# Antibody Fv variants against UPF0235 protein DMENIID0002_01370

Target sequence: MQYMSKIFNYNPNKKLAIIALKVKANAKTNKIGEFVIINNQYHLKLSIKAVPKDGKANDAIVNFLSKEWKICKNNFEIILGHTNILKLLAIKNIELDYLNLHLKHYIHKIEV

Starting Fv (heavy chain H: and light chain L:, each numbered sequentially): VH: QITLKESGPTLVKPTQTLTLTCTFSGFSVDDEGVVISWIRQPPGKALEWLASIDNNDNKYYNPSLKSRLTVTKDTSKNQVVLTMTNMDPVDTATYYCARFTIPFDAYWGQGTLVTVSS VL: DIQMTQSPSSLSTSVGDRVTITCRASQDISVALAWYQQKPGKAPKLLIHDFEWLQSGVASRFSGSGSGTDFTFTISSLQPEDVATYFCQQLKSDPWTFGQGTKLEIK

The two are predicted to dock like this:
Amino acid sequence: MQYMSKIFNYNPNKKLAIIALKVKANAKTNKIGEFVIINNQYHLKLSIKAVPKDGKANDAIVNFLSKEWKICKNNFEIILGHTNILKLLAIKNIELDYLNLHLKHYIHKIEV
Amino acid sequence: QITLKESGPTLVKPTQTLTLTCTFSGFSVDDEGVVISWIRQPPGKALEWLASIDNNDNKYYNPSLKSRLTVTKDTSKNQVVLTMTNMDPVDTATYYCARFTIPFDAYWGQGTLVTVSS
Amino acid sequence: DIQMTQSPSSLSTSVGDRVTITCRASQDISVALAWYQQKPGKAPKLLIHDFEWLQSGVASRFSGSGSGTDFTFTISSLQPEDVATYFCQQLKSDPWTFGQGTKLEIK
Repeated sequence: MQYMSKIFNYNPNKKLAIIALKVKANAKTNKIGEFVIINNQYHLKLSIKAVPKDGKANDAIVNFLSKEWKICKNNFEIILGHTNILKLLAIKNIELDYLNLHLKHYIHKIEV
Repeated sequence: QITLKESGPTLVKPTQTLTLTCTFSGFSVDDEGVVISWIRQPPGKALEWLASIDNNDNKYYNPSLKSRLTVTKDTSKNQVVLTMTNMDPVDTATYYCARFTIPFDAYWGQGTLVTVSS
Repeated sequence: DIQMTQSPSSLSTSVGDRVTITCRASQDISVALAWYQQKPGKAPKLLIHDFEWLQSGVASRFSGSGSGTDFTFTISSLQPEDVATYFCQQLKSDPWTFGQGTKLEIK
């Protein structure tokens, strides 16, 4: 839990997770990459086929992650960076163990 | 260490154009997810966002002031410049530049007081 | 524009007291709220981001809570160095808007 808590924020009382994303829109495929460090903070890399226009990329992110993690779309919200390649994603009504089950697949070993 | 510093005139006359420069160190304005913003605070009043510029040179302006504002960046000088036309005494305020990131973090300059009077 | 209404506008209380300041947004901002401390002649200092997350190096007596439209900032036990004006900021949409501030003083 300590290692994963450095990667994203989780409030157990509210069952709320906050995850930073780095999004490549207009990509060839939808893909979840690995975590990277930007501005001393972890970001999950994402590729999204949708164009970065009129919120289409943001909607596509939510739809894709909902399918990949089997989490209801209404539990997701992009709360910062709506027009930026760096985004902040909130996930509501989420158990930490369930979220970690999915996120552990994207962790690169960090030699620090 | 991230630092920002505002520079420019401290006194302007009504109708003149204000030009303020934000000089910063410890980062590049072209770093991913970095946004440089100009925010002002009239004496005893709330902070008011004016303009922002991001690493991709996208510019954002407060709609109520958009016709008067221009923001530009010079990455080689580590500078962001705000121009505000047709200054009026009501524009008297402390002007700040700030660096914002995602996830949210904020670094503010010390501010510069700009007085607009005859 | 999203209007941020802050209350009270000023507050005078004693060292050791619990302080509560509220911000109400004119529309749902989810959790996209920050709290700042500003001392006279100084730039705002970020205390809390994303409604409840304490910045590194900020004292644990400061806390935030809320969501949607109603947010609360709390100082659990007021200290002399906490004399300042406190602001909220919404980050949901442009233009970013700020509460008008709460001036906190010690009796």

Every structure and every effect on binding described here is predicted by computation, not measured.

## H:E32→Q

Q: What happens when glutamate H:E32 in CDR-H1 becomes glutamine?

A: Computed binding goes down relative to the starting design. H:E32 forms a salt bridge with target K22 and a backbone hydrogen bond to target N39. The variant cannot be placed reliably, but glutamine keeps the size and removes the charge, which suggests that the salt bridge matters.

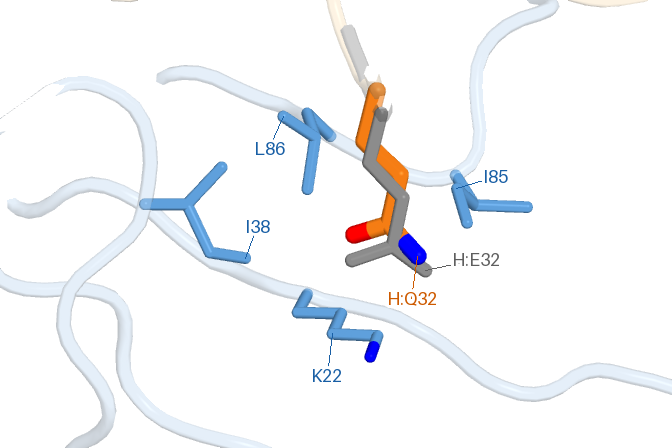
H:E32→Q near target K22, I38 and L86, with the old side chain gray, the new one orange and target residues blue. In every panel, a dashed line is a polar contact in that particular model; only those that persist from model to model count as bonds in the text.

## L:E52→S + L:W53→M

Q: How does the design fare with serine and methionine at these CDR-L2 positions?

A: The modelled interface deteriorates. L:E52 hydrogen-bonds to target N11, and the broad ring of L:W53 lies along target strand residues N9, Y10 and N11. Smaller side chains may cover this strand less well, though their placement is uncertain and neither mutation is tested alone.

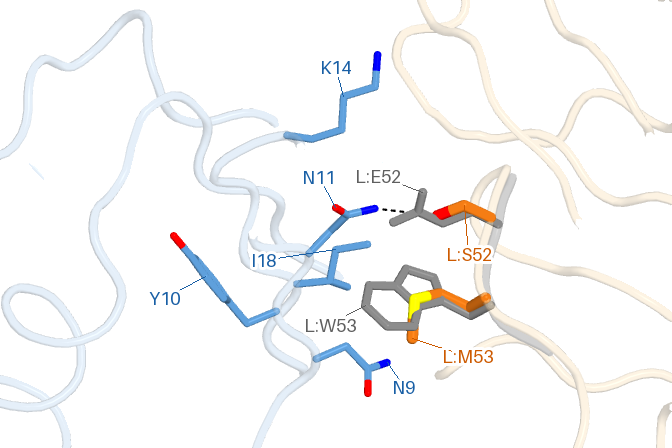
L:E52→S + L:W53→M beside target N9, Y10, N11 and K14.

## H:G33→Y

Q: What follows when a CDR-H1 glycine becomes tyrosine?

A: The result is a predicted loss. H:G33 only grazes target N39, N84 and L86. A bulky ring may not fit there, or the loop may need glycine's flexibility; there is no dependable model of the variant to decide.

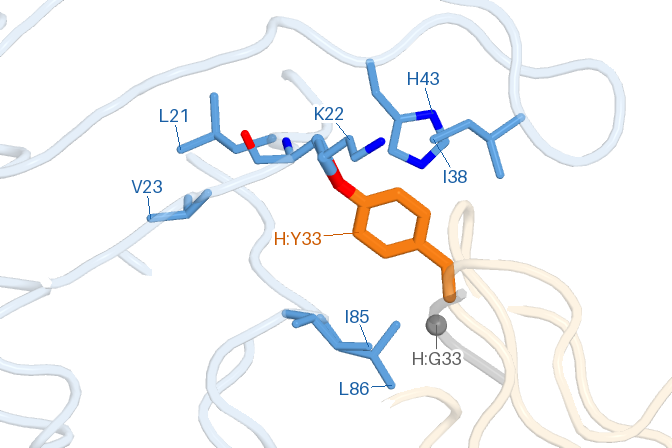
H:G33→Y among target K22, I38, H43 and L86.

## H:P103→H + L:S30→H

Q: What do histidines do at these sites in CDR-H3 and CDR-L1?

A: Computed binding goes down. H:P103 nestles against target A20, Q41 and L88, while L:S30 hydrogen-bonds to target E77. A larger, polar ring may suit proline's mostly nonpolar niche poorly, but the new contacts are unresolved and either mutation could be responsible.

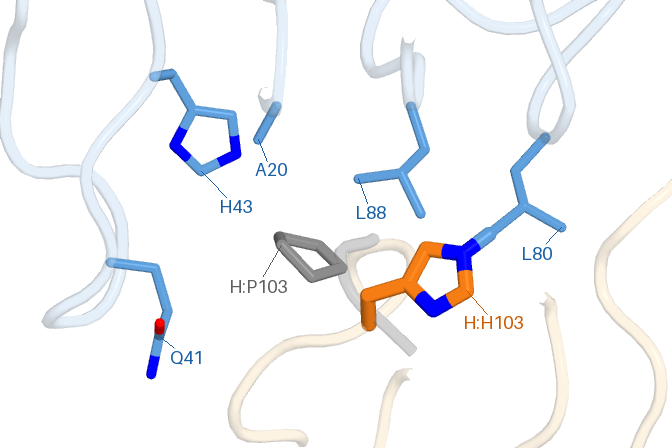
H:P103→H near target A20, Q41 and L88.

## H:V34→N

Q: Does exchanging this CDR-H1 valine for polar asparagine matter?

A: Computed binding is about the same, and the starting design is kept. Valine just brushes target N39 and asparagine makes no lasting target contact, so the position seems to contribute little directly.

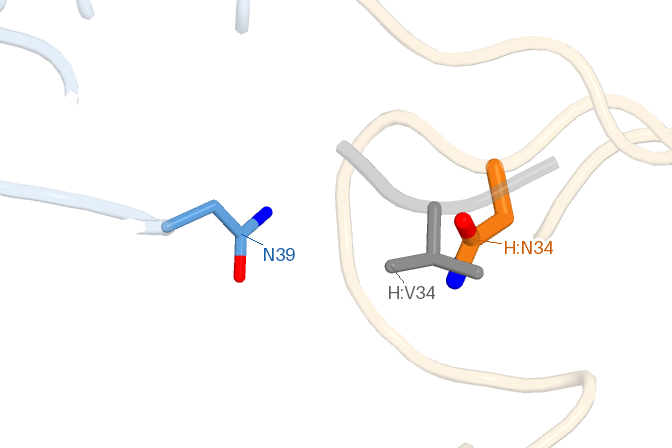
H:V34→N beside target N39.

## H:I102→Q + L:S30→R

Q: What comes of glutamine in CDR-H3 together with arginine in CDR-L1?

A: The predicted loss is large. H:I102 sits against target L80, N84, L86 and K87 and makes a backbone hydrogen bond to target H43. A polar amide is plausibly a poor partner for those leucines. Arginine may also disturb the bond from L:S30 to target E77, and the variant's binding geometry is unclear.

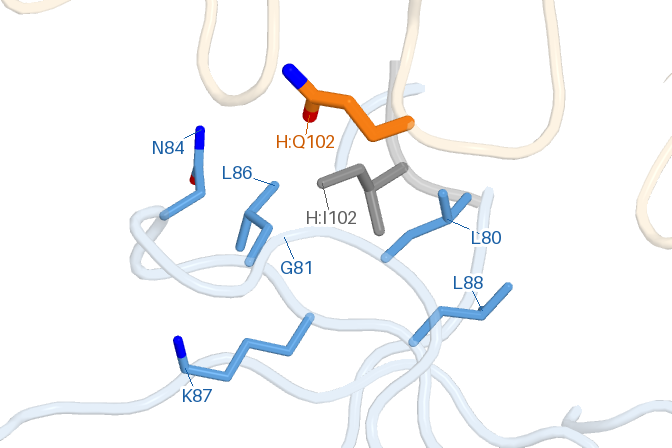
H:I102→Q, overlaid on the earlier design's pose, with target L80, N84, L86 and K87.

## H:E32→I + L:W53→L

Q: How do aliphatic side chains perform at these CDR-H1 and CDR-L2 sites?

A: The modelled interface deteriorates. The mutations remove the charge that pairs with target K22 and the ring that covers target N9 to N11. No trustworthy pose emerges, but the outcome agrees with the earlier substitutions at both positions.

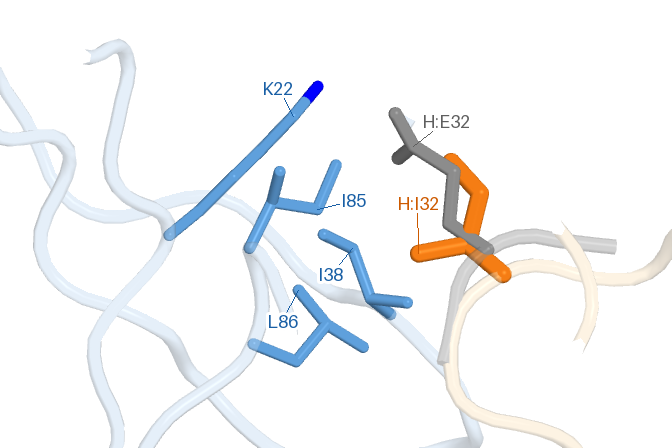
H:E32→I near target K22, I38 and L86.

## L:F51→A

Q: What is the effect of trimming a CDR-L2 phenylalanine to alanine?

A: Computed binding goes up, making this the best design so far. L:F51 rests against target K14 and L16, whereas alanine has no persistent target contact. Elsewhere, framework residue L:G66 gains a backbone hydrogen bond to target K14, and L:V31 loses contact with target I79. Removing the ring may let the light chain settle more comfortably against the target loop.

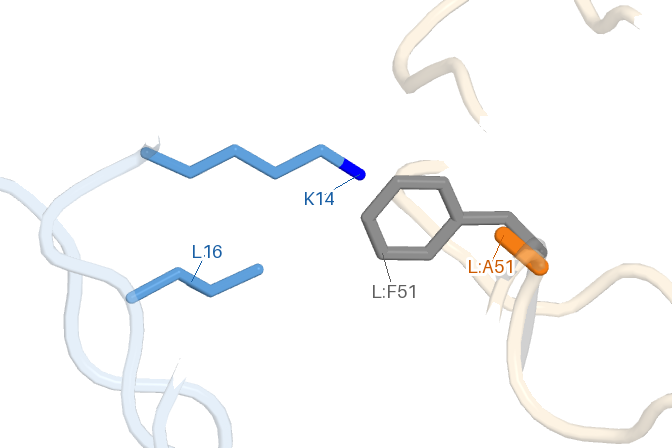
L:F51→A beside target K14 and L16.

## L:S30→Y

Q: With L:A51 carried forward, what does tyrosine do in CDR-L1?

A: It brings a predicted loss and is not kept. Like serine, tyrosine hydrogen-bonds to target E77, and it adds packing with target L16, I18, E77, I79 and A90. These contacts do not explain the result. The binder adopts a different pose, which may cost more than the ring supplies.

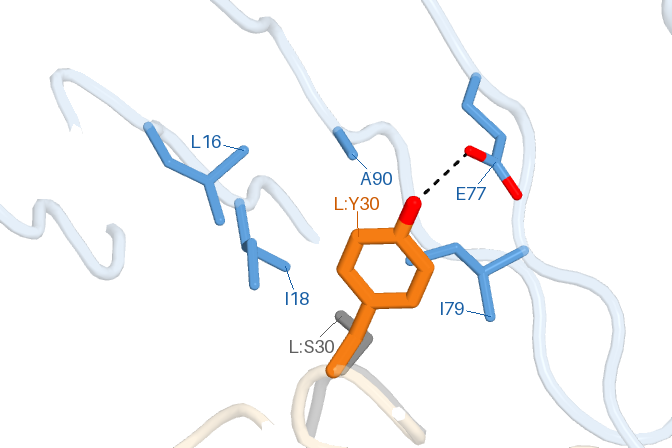
L:S30→Y, with the old binder overlaid on the new pose, near target L16, I18, E77 and I79.

## H:N56→E + H:Y60→H

Q: How does CDR-H2 respond to glutamate and histidine?

A: The modelled interface improves, and both mutations are carried forward. H:N56 has no stable target contact, but H:E56 lies against target I85 and hydrogen-bonds to its backbone. Where H:Y60 only skims target T83, H:H60 presses against it and forms a hydrogen bond.

Nearby, H:D54 gains a hydrogen bond to target N84, and H:N58 gains one to the backbone of target T83. H:F104 now meets target L80, while H:I102 loses its backbone bond to target H43. The pair probably helps by matching the polar groups of the target's T83 to I85 loop, though neither mutation can be credited alone.

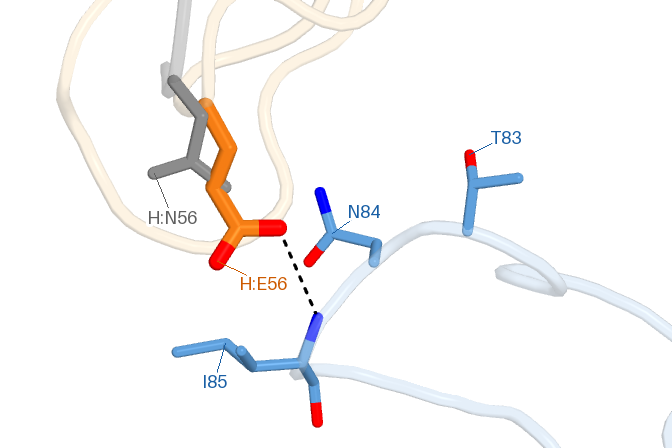
H:N56→E beside target T83, N84 and I85.

## H:E56→M + L:W53→I

Q: What happens with methionine in CDR-H2 and isoleucine in CDR-L2?

A: Computed binding goes down sharply against the best design so far. Methionine touches target N84 and I85 but lacks glutamate's hydrogen bond to the target backbone. L:W53 covers target N9 and Y10, while isoleucine reaches only N9. Either missing interaction could contribute.

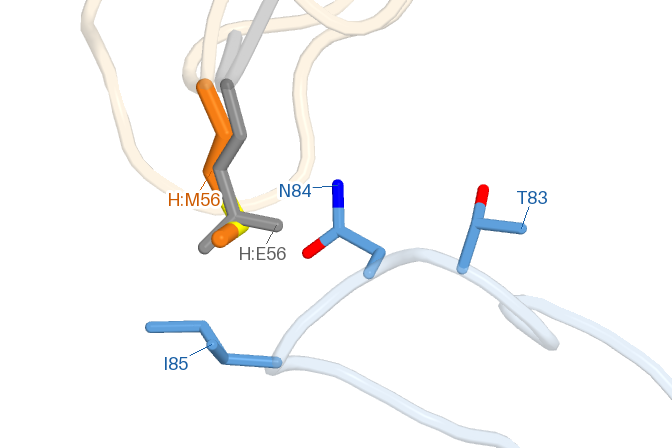
H:E56→M near target T83, N84 and I85.

## L:K92→F

Q: What if the lysine in CDR-L3 becomes phenylalanine?

A: A large predicted loss follows. L:K92 forms a salt bridge with target E77, whereas phenylalanine merely leans on that residue. As the only mutation here, it points to the value of giving the target's carboxylate a positive partner.

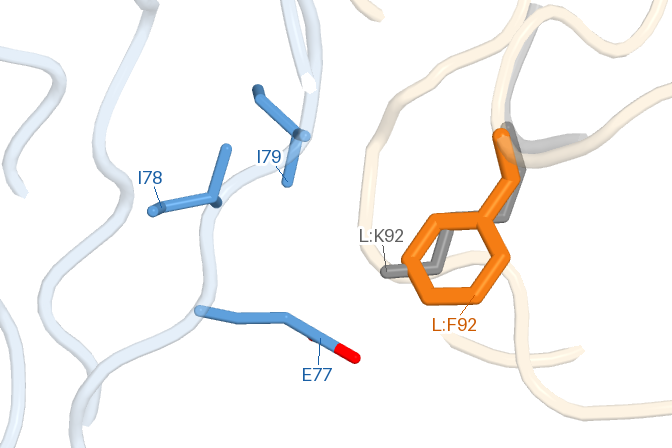
L:K92→F beside target E77, I78 and I79.

## H:F104→L

Q: How does leucine compare with phenylalanine at this CDR-H3 position?

A: It gives a predicted gain and joins the best design so far. H:F104 lies against target L80, which leucine hardly reaches, but L:L91 regains the contact with target L80 that it has in the starting design. The smaller side chain may leave room for the light chain to close in.

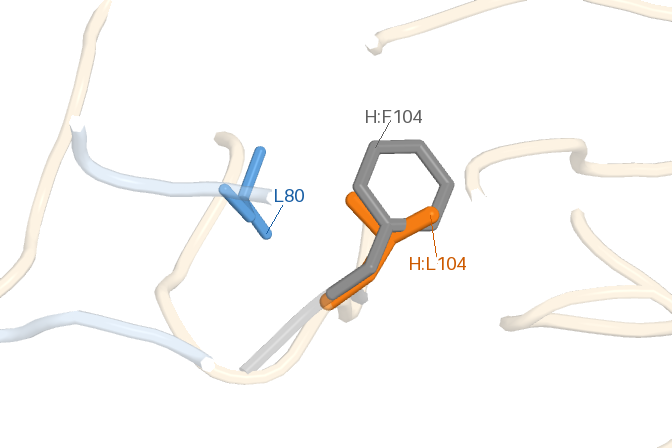
H:F104→L near target L80.

## H:H60→L + L:E52→N

Q: What results from leucine in CDR-H2 and asparagine in CDR-L2?

A: The modelled interface deteriorates greatly. In the best design so far, H:H60 hydrogen-bonds to target T83, and L:E52 both hydrogen-bonds to target N11 and forms a salt bridge with target K14. Leucine's side chain cannot hydrogen-bond and asparagine has no charge, so both may hurt, although the variant's own contacts cannot be assigned.

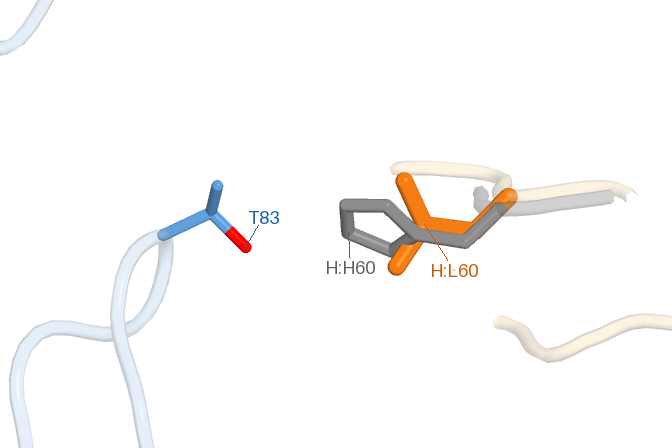
H:H60→L, overlaid on the earlier design's pose, beside target T83.

## H:D54→E + L:S30→N

Q: What do slightly longer polar side chains do in CDR-H2 and CDR-L1?

A: Computed binding goes up, and both mutations are kept. H:E54 retains aspartate's hydrogen bond to target N84 and adds packing and a hydrogen bond with target T83. L:S30 by now only brushes target E77, I79 and A90, whereas L:N30 hydrogen-bonds to E77 and rests on I79. Extra reach may help at either site, but size alone is not enough, given the predicted loss with L:Y30.

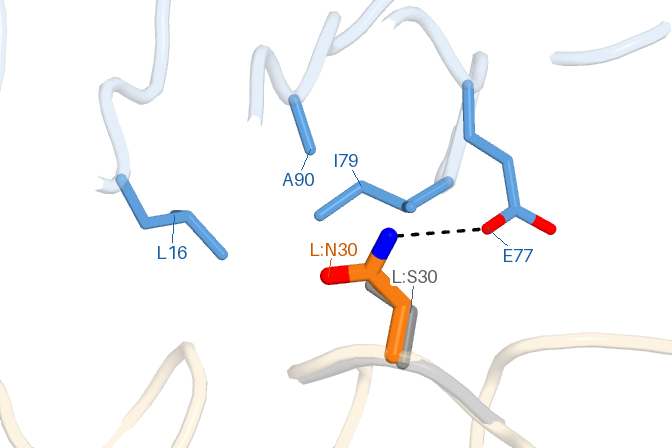
L:S30→N near target L16, E77, I79 and A90.

## The final design

The best design overall carries L:F51→A + H:N56→E + H:Y60→H + H:F104→L + H:D54→E + L:S30→N, a large predicted gain over the start.

Final sequence: VH: QITLKESGPTLVKPTQTLTLTCTFSGFSVDDEGVVISWIRQPPGKALEWLASIENEDNKHYNPSLKSRLTVTKDTSKNQVVLTMTNMDPVDTATYYCARFTIPLDAYWGQGTLVTVSS VL: DIQMTQSPSSLSTSVGDRVTITCRASQDINVALAWYQQKPGKAPKLLIHDAEWLQSGVASRFSGSGSGTDFTFTISSLQPEDVATYFCQQLKSDPWTFGQGTKLEIK

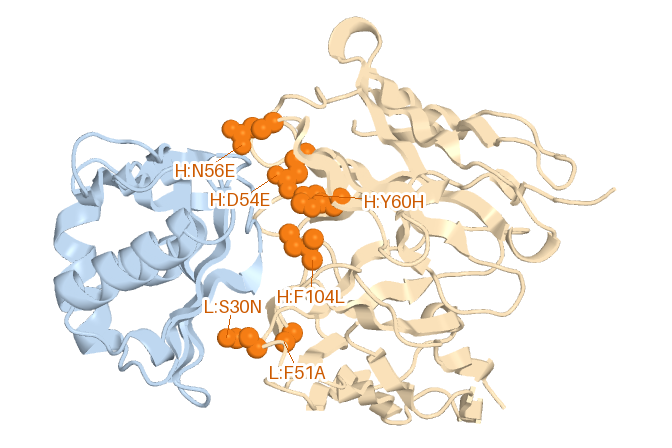
The final complex, with the target pale blue, the binder pale orange and side chains that differ from the start as orange spheres.

## What this target wants from a binder

The predictions favor a compact nonpolar center, with H:I102, H:P103 and L:L91 covering the patch formed by target L80, L86 and L88. Around it they favor complementary charges: acidic H:E32 for target K22 and basic L:K92 for target E77, each supported by a single mutation. Acidic L:E52 near target N11 and K14 and aromatic L:W53 over target N9 and Y10 also appear useful, though they change only in paired mutations, as do H:I102 and H:P103.

Along the target's T83 to I85 loop, the models prefer polar side chains: H:E54, H:N55, H:N58 and H:H60 supply hydrogen bonds, while H:E56 retains only packing in the final complex. A modest amide at L:N30 suits target E77 and I79.

The predictions argue against neutralizing the salt bridges, making the center polar, or replacing the CDR-H2 polar groups with nonpolar ones. They also disfavor aromatic bulk in place of H:G33, H:L104, L:N30 or L:A51, where a ring can make more contacts and still lower computed binding.